# Nanobody mutations against the ribonuclease P protein component

The target was the ribonuclease P protein component from Negativicutes.

Target sequence: MVKRFALPKCSRLCQNKSFQAVYRAGKSYANKYLVLYVLPNRTAKRQIGFAAGKRLGCAVVRNRLKRLLRESYRLHQSNLINGVDLVLVARQPLTNAGLAQVNRAFLELCAKAKIMVEKS

Starting nanobody, numbered sequentially along the chain: QVQLQESGGGLVQPGGSLRLSCAASGFTFSDYEMSWVRQAPGEGREWVSSITRHDGFTYYADSVKGRFTIARDNVKNTLYLLMDSLKSDDTAVYYCARLTFAMDPDSWGQGTQVTVSS

Backbone model:
């Protein structure tokens, strides 16, 4: 139970795997709230990084935004395919959003990127 | 060195149109998301529009959606903003910005003035 709701270090992009590789080589999908970068990898794993740029506010604001992104991913991660590295980036309108808005925006991008597990 | 040069601003009547251009040099233009940002007198900078790097999706602030169109030409290394149905609230200095992959502006142009007066 506890491990399934945690986001352990090995499920996040490690410092040995650069956000830069995903940014540079990955495909981006965006909406009003978020940008999702997706790079296929050569493994059966999935890793994700979270980013909130400096223009969005001070460290407290940016950390709140990253927590919202992490929580949204944590709640939906079982619905995503493996074999991809992801970076999820906050956009300005997210500064005024709650978790429900983040969830809808995140799932919209996952559907656009075709990384949702097939259910129906 | 990164250089961004805006042009195409001017004085226009309400309801009029302008096309802004931003010439880019000193970097691989096609690798970056680009944005237009504006600053009205006495106000902070307001994001106007962005265009993504490789699939060309476009995004707009609610205040300009349906009236403004962002475009890019990766052969000419030029970013455009086509502004239609201009209103007095659109009066501002318009800046071209290059975004980092984390969506922070890291380079700006000098800006071009757009004035909408009745």
């Amino acid at each position: 139970m506890v491990k399934r709701f945690a986001l352990p270090k090995c499920s996040r992009l490690c410092q040995n795997k650069s956000f830069q590789a995903v940014y540079r080589a990955g495909k981006s999908y965006a909406n009003k709230y978020l940008v999702l970068y997706v790079l296929p990898n050569r493994t059966a794993k999935r890793q994700i990084g979270f980013a909130a740029g400096k223009r969005l506010g001070c460290a407290v604001v940016r950390n709140r935004l990253k927590r919202l992104l992490r929580e949204s991913y944590r709640l939906h991660q079982s619905n995503l395919i493996n074999g991809v590295d992801l970076v999820l980036v906050a956009r300005q309108p997210l500064t005024n959003a709650g978790l429900a808005q983040v969830n809808r925006a995140f799932l919209e991008l996952c559907a656009k990127a075709k990384i949702m597990v097939e259910k129906s | 060195q990164v250089q961004l040069q805006e042009s195409g601003g001017g004085l226009v009547q309400p309801g009029g149109s302008l096309r802004l251009s931003c010439a880019a040099s000193g970097f691989t233009f096609s690798d970056y998301e680009m944005s237009w940002v504006r600053q009205a007198p006495g106000e902070g900078r307001e994001w106007v529009s962005s265009i993504t790097r490789h699939d060309g999706f476009t995004y707009y602030a609610d205040s300009v959606k349906g009236r403004f169109t962002i475009a890019r030409d990766n052969v000419k290394n030029t970013l455009y903003l086509l502004m239609d149905s201009l209103k007095s609230d659109d009066t501002a200095v318009y800046y071209c910005a290059r975004l980092t992959f984390a969506m922070d502006p890291d380079s700006w142009g000098q800006g071009t003035q757009v004035t909408v007066s009745s």

Every statement about binding is a prediction from a modeled interface, with structures and outcomes alike computed rather than measured.

## p.Ala102Ser

The first candidate carried p.Ala102Ser in CDR3, and predicted binding was essentially unchanged. Alanine had only grazed the target's Tyr23, Ala51, Gly53 and Val89, and serine stayed in similarly light contact with all but Ala51. The added hydroxyl apparently found no useful partner. The starting design remained the running best.

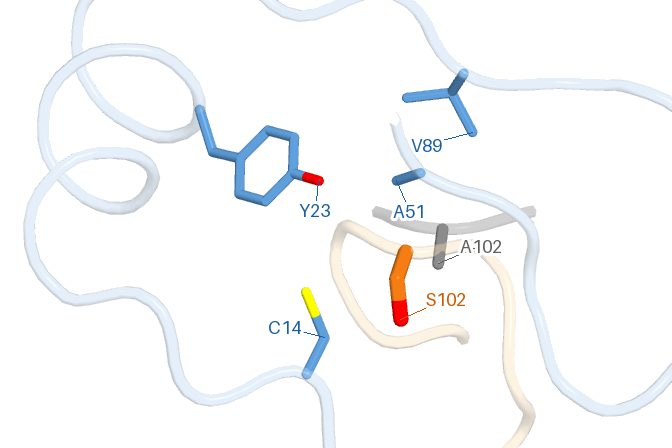
The p.Ala102Ser site, with the old side chain in gray, the new one in orange, and target residues Cys14, Tyr23, Ala51 and Val89 in blue. Dashes in these pictures mark polar contacts in a single prediction; the text goes by what most predictions agree on, which may be fewer bonds.

## p.Arg53Val

With p.Arg53Val in CDR2, the candidate was a poorer predicted binder than the running best. Arginine had hydrogen-bonded to the backbone of target Tyr23 and Gly26 and rested against Arg24. The variant could not be placed reliably, but a short, nonpolar valine side chain would presumably lack both the reach and the donor groups for those bonds.

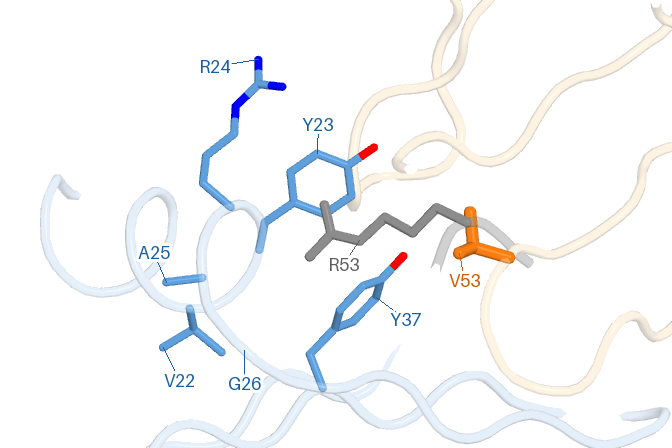
The p.Arg53Val site with target residues including Tyr23, Arg24, Gly26 and Tyr37.

## p.Pro105Gln

The CDR3 mutation p.Pro105Gln reduced predicted binding. Proline had lain against target Arg55, and modeling gave no dependable arrangement for the glutamine variant. Because proline restricts the backbone, its replacement may have loosened the loop as well as removing a compact packing surface.

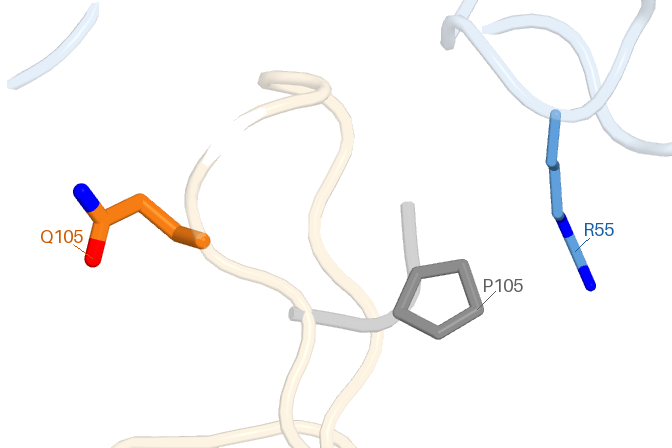
The p.Pro105Gln variant laid onto the earlier design's pose, beside target Arg55.

## p.Phe101Lys

The candidate bearing p.Phe101Lys, also in CDR3, scored below the running best. Phenylalanine had packed against target Tyr23 while its backbone hydrogen-bonded to Tyr37. Where lysine would sit was uncertain. A flexible, positively charged chain was probably a poor substitute for an aromatic ring on a target already rich in lysine and arginine.

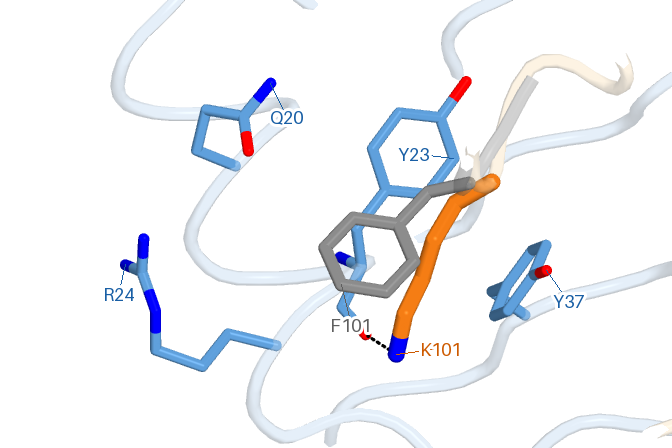
The p.Phe101Lys site with target Gln20, Tyr23, Arg24 and Tyr37.

## p.Tyr59Met

Predicted binding improved with p.Tyr59Met in CDR2, and this candidate became the running best. Tyrosine had leaned on target Asn31, whereas methionine settled against Arg91, the salt-bridge partner of the binder's Glu33. A slender, flexible side chain may have fitted this surface more easily than a rigid ring.

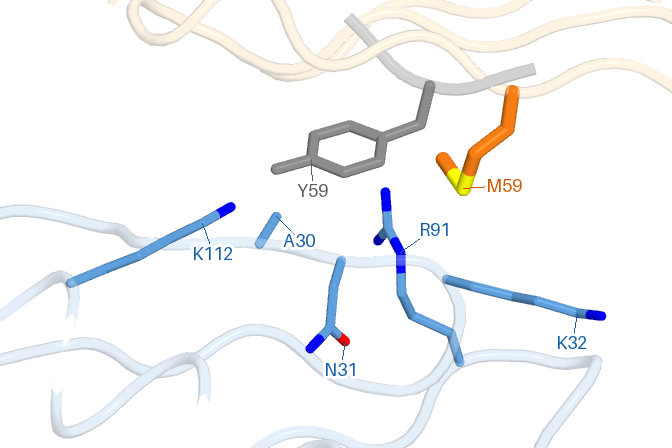
The p.Tyr59Met site with target residues including Asn31, Lys32 and Arg91.

## p.Thr52Ser

Adding p.Thr52Ser in CDR2 gave a better predicted binder, which became the running best and carried both mutations forward. Threonine had brushed target Ala30 and Arg91, and serine kept only the faint contact with Ala30.

The larger changes lay nearby. Binder Arg53 gained packing against target Ser28, and binder Asp55 gained packing against target Tyr29 and a hydrogen bond to the backbone of Ala30. Meanwhile, binder Met59 lost its contact with target Arg91. Removing threonine's methyl group may have let CDR2 settle more closely along the target strand.

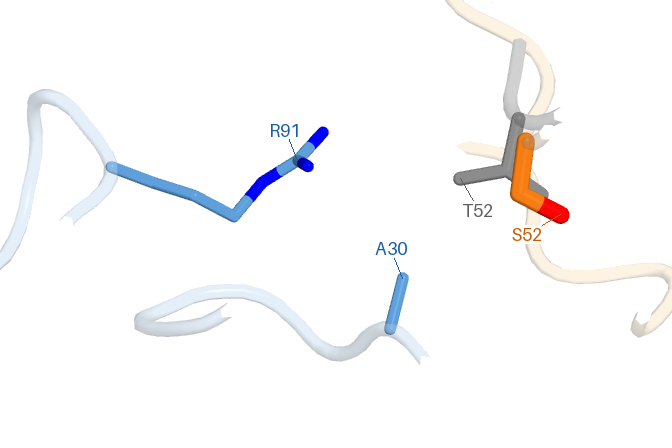
The p.Thr52Ser site with target Ala30 and Arg91.

## p.Asp55Leu

The candidate with p.Asp55Leu in CDR2 was expected to be a weaker binder than the new running best. Aspartate had packed against target Tyr29, hydrogen-bonded to the Ala30 backbone and formed a salt bridge with Lys112. Leucine made no lasting contact. Binder Arg53 and His54 also lost their packing against target Ser28 and Lys27, respectively, suggesting that aspartate's polar contacts helped hold the surrounding loop in place.

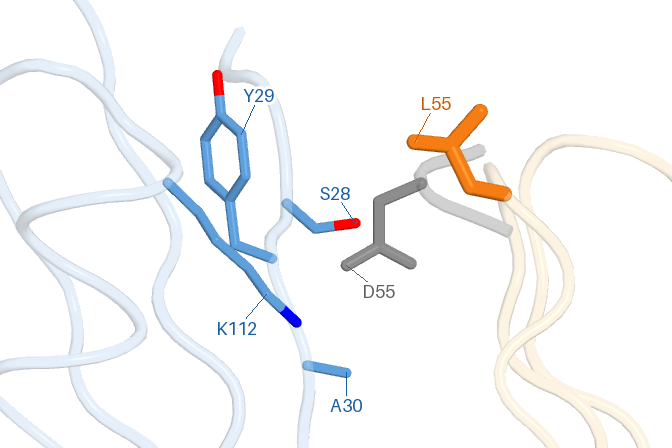
The p.Asp55Leu site with target Ser28, Tyr29, Ala30 and Lys112.

## p.Met103Gly

In CDR3, p.Met103Gly sharply reduced predicted binding. Glycine preserved the backbone hydrogen bond to target Arg55 but lost methionine's packing against Val35. Binder Phe101 also lost its contact with target Arg24 and its backbone bond to Tyr37, and binder Asp55 came away from target Tyr29.

New packing of binder Met59 against target Arg91 and Pro93 did not compensate. Glycine probably left a hydrophobic patch uncovered and made CDR3 more mobile.

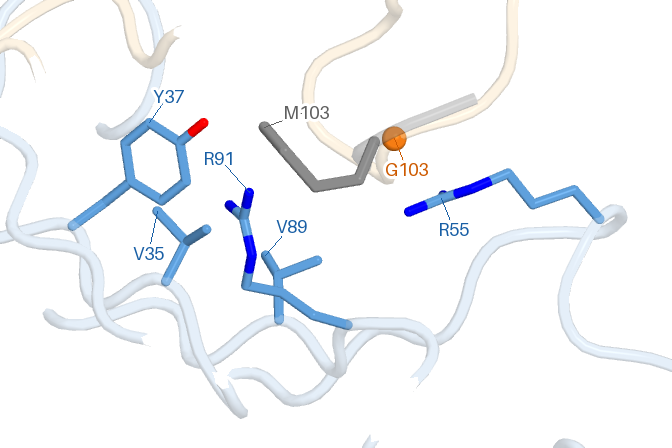
The p.Met103Gly site with target Val35, Tyr37, Arg55, Val89 and Arg91.

## p.Glu33Gln

The CDR1 mutation p.Glu33Gln produced a far poorer predicted binder. Glutamate's salt bridge with target Arg91 gave way to a hydrogen bond from glutamine to target Tyr37. Binder Phe57 and Met59 gained packing against Arg91, and the backbone of binder Leu99 bonded to target Tyr23. However, binder Arg53 lost its hold on target Ser28, as did binder Asp55 on target Tyr29.

Glutamine is nearly the same size as glutamate, so the missing charge was the likeliest cause.

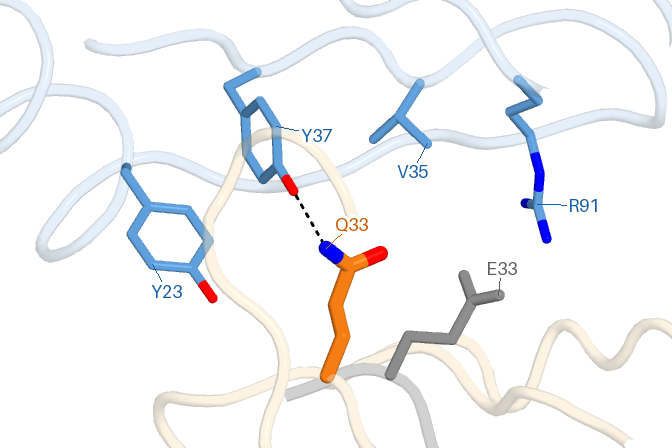
The p.Glu33Gln site with target Tyr23, Val35, Tyr37 and Arg91.

## p.Tyr32Thr

With p.Tyr32Thr in CDR1, the candidate scored far below the running best. Tyrosine had only skimmed target Arg24, and threonine had no stable contact, so direct interactions explained little. Elsewhere, binder Glu33 lost its salt bridge with target Arg91, and binder Arg53 lost its hydrogen bond and packing with target Ser28. Binder Met59 and Phe101 picked up contacts with target Arg91 and Phe19, respectively. The aromatic ring may have supported the loop shape that positioned Glu33.

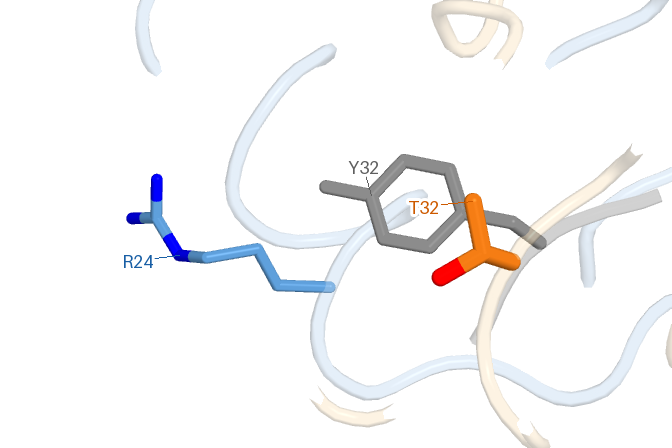
The p.Tyr32Thr site with target Arg24.

## p.Asp104Gln

Predicted binding was reduced by p.Asp104Gln in CDR3. Aspartate had sat against target Gly53 and Lys54 and hydrogen-bonded to the backbone of Lys54 and Arg55. Glutamine packed against Gly53 and Arg55 and kept the Arg55 bond, but lost the bond to Lys54. A short carboxylate plausibly suited the backbone amides at the start of this target helix better than a longer, neutral group.

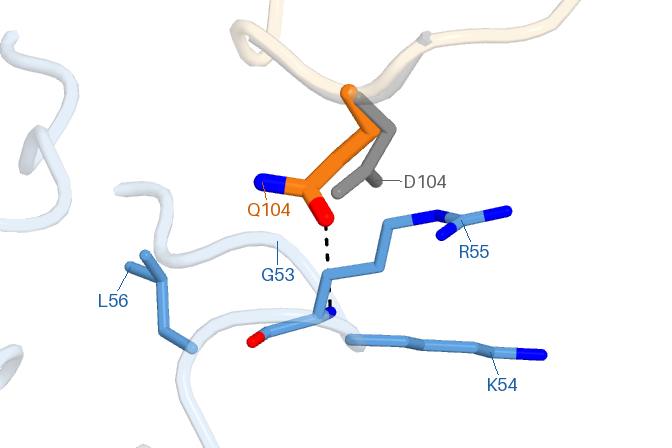
The p.Asp104Gln site with target Gly53, Lys54, Arg55 and Leu56.

## p.Pro105Glu

The candidate carrying p.Pro105Glu in CDR3 was expected to be a much weaker binder. Proline had rested on target Arg55, and although glutamate could in principle pair with arginine, no trustworthy pose emerged. Together with the glutamine result, this suggested that proline's shape and rigidity mattered more here than polarity or complementary charge.

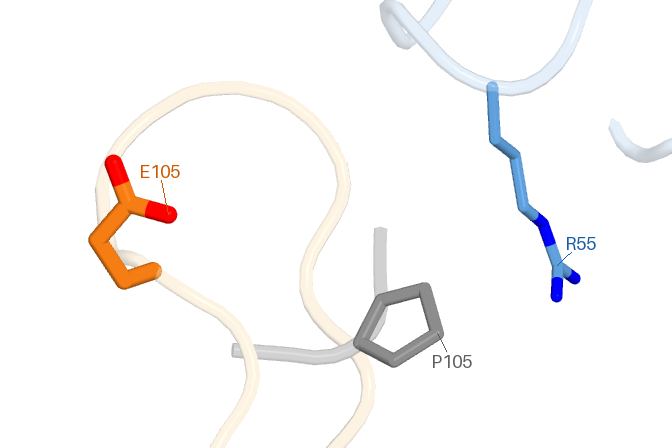
The p.Pro105Glu variant laid onto the earlier design's pose, beside target Arg55.

## p.Arg53Asn

In CDR2, p.Arg53Asn gave a poorer predicted binder. In the running best, arginine hydrogen-bonded to target Ser28 and to the backbone of Tyr23 and Gly26, while packing against Ser28 and Tyr37. Asparagine made only glancing contact with Ser28. Since both valine and asparagine fell short, the position seemed to need length as well as hydrogen-bond donors.

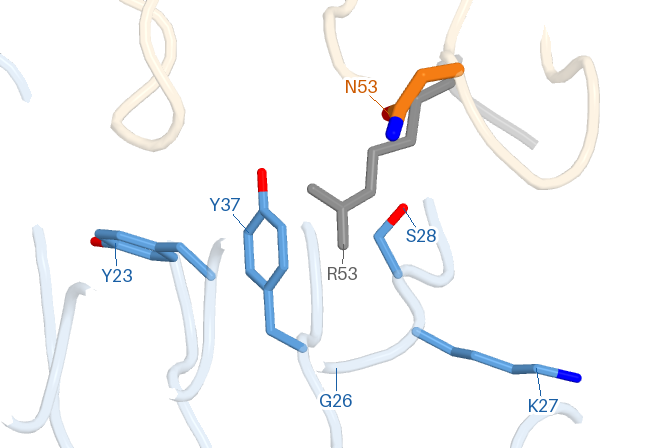
The p.Arg53Asn site with target Tyr23, Gly26, Lys27, Ser28 and Tyr37.

## p.Tyr32Phe

The CDR1 mutation p.Tyr32Phe left predicted binding about the same and was not carried forward. Tyrosine's faint contact with target Arg24 had no steady counterpart in phenylalanine. Set beside the threonine result, this pointed to the ring as the useful feature and the hydroxyl as dispensable.

Binder Asp55 also lost its packing against target Tyr29 and its salt bridge with Lys112 at no evident cost. Its value may therefore have lain more in its bond to the target backbone.

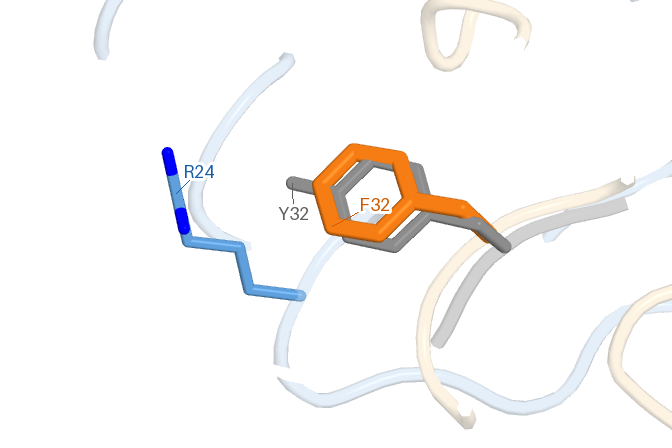
The p.Tyr32Phe site with target Arg24.

## p.Asp55Gly

The candidate with p.Asp55Gly in CDR2 scored below the running best. Glycine kept none of aspartate's contacts with target Tyr29, Ala30 and Lys112, and binder His54 no longer packed against target Lys27 and Ser28. Bulky leucine and tiny glycine had both lowered predicted binding, which implicated the missing carboxylate more than side-chain size.

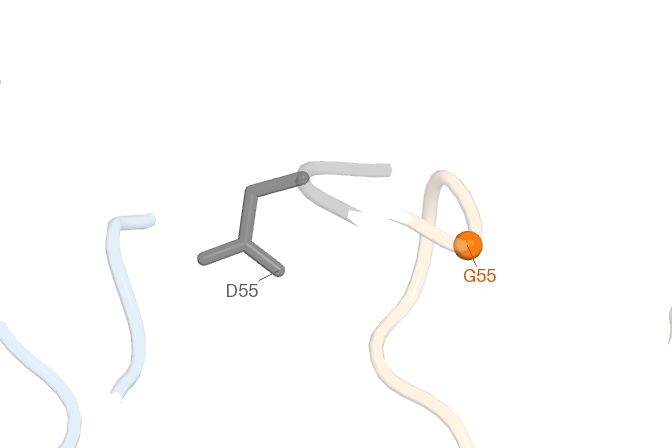
The p.Asp55Gly site, with the old binder laid onto the new pose and no target residue close enough to be drawn.

## p.Asp104Pro

Predicted binding fell steeply with p.Asp104Pro in CDR3. Aspartate had engaged target Gly53, Lys54 and Arg55, whereas the proline variant could not be positioned with confidence. Proline's side chain cannot accept hydrogen bonds from the target backbone, and placing it directly before binder Pro105 may also have distorted the loop.

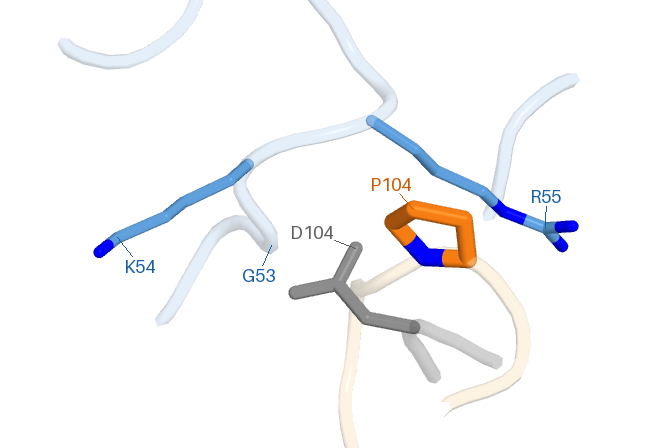
The p.Asp104Pro variant laid onto the earlier design's pose, with target Gly53, Lys54 and Arg55.

## The design with p.Thr52Ser and p.Tyr59Met

The best design overall combined p.Thr52Ser and p.Tyr59Met. It was expected to be a much stronger binder than the starting nanobody, although confidence in its modeled interface was only moderate.

Final sequence: QVQLQESGGGLVQPGGSLRLSCAASGFTFSDYEMSWVRQAPGEGREWVSSISRHDGFTMYADSVKGRFTIARDNVKNTLYLLMDSLKSDDTAVYYCARLTFAMDPDSWGQGTQVTVSS

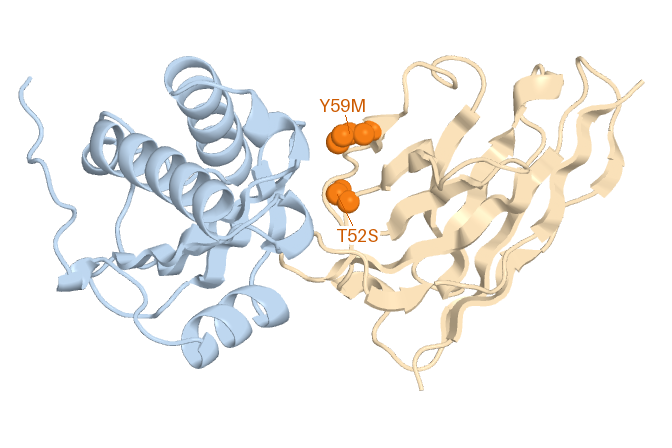
The whole final complex, with the target in pale blue, the binder in pale orange, and the side chains changed by p.Thr52Ser and p.Tyr59Met as orange spheres.

## What the predictions favored

In CDR2, the predictions favored polar side chains able to bond to the target backbone in and near the strand from Lys27 to Asn31. Binder Arg53 supplied a long donor and Asp55 a short acceptor, with the untested His54 and Phe57 adding contacts along the strand. Both gains came from this loop: a small serine at position 52 and a flexible methionine at 59, which finally rested against target Lys32.

In CDR1, they favored a negative charge at binder position 33, paired with target Arg91, and an aromatic ring at 32, either tyrosine or phenylalanine.

In CDR3, they favored the binder's aromatic Phe101 against target Tyr23 and Arg24, and its hydrophobic Met103 against target Val35. Binder Asp104 supplied a short carboxylate for the backbone of target Lys54 and Arg55, followed by the rigid Pro105. Binder position 102 tolerated either alanine or serine.

The predictions argued against shortening binder Arg53, removing the acids at 33, 55 or 104, stripping the side chain from 103, or giving up the rings at 32, 101 or 105. Sparse contact did not make a position unimportant, since positions 32 and 52 scarcely met the target yet mutations at each shifted predicted binding.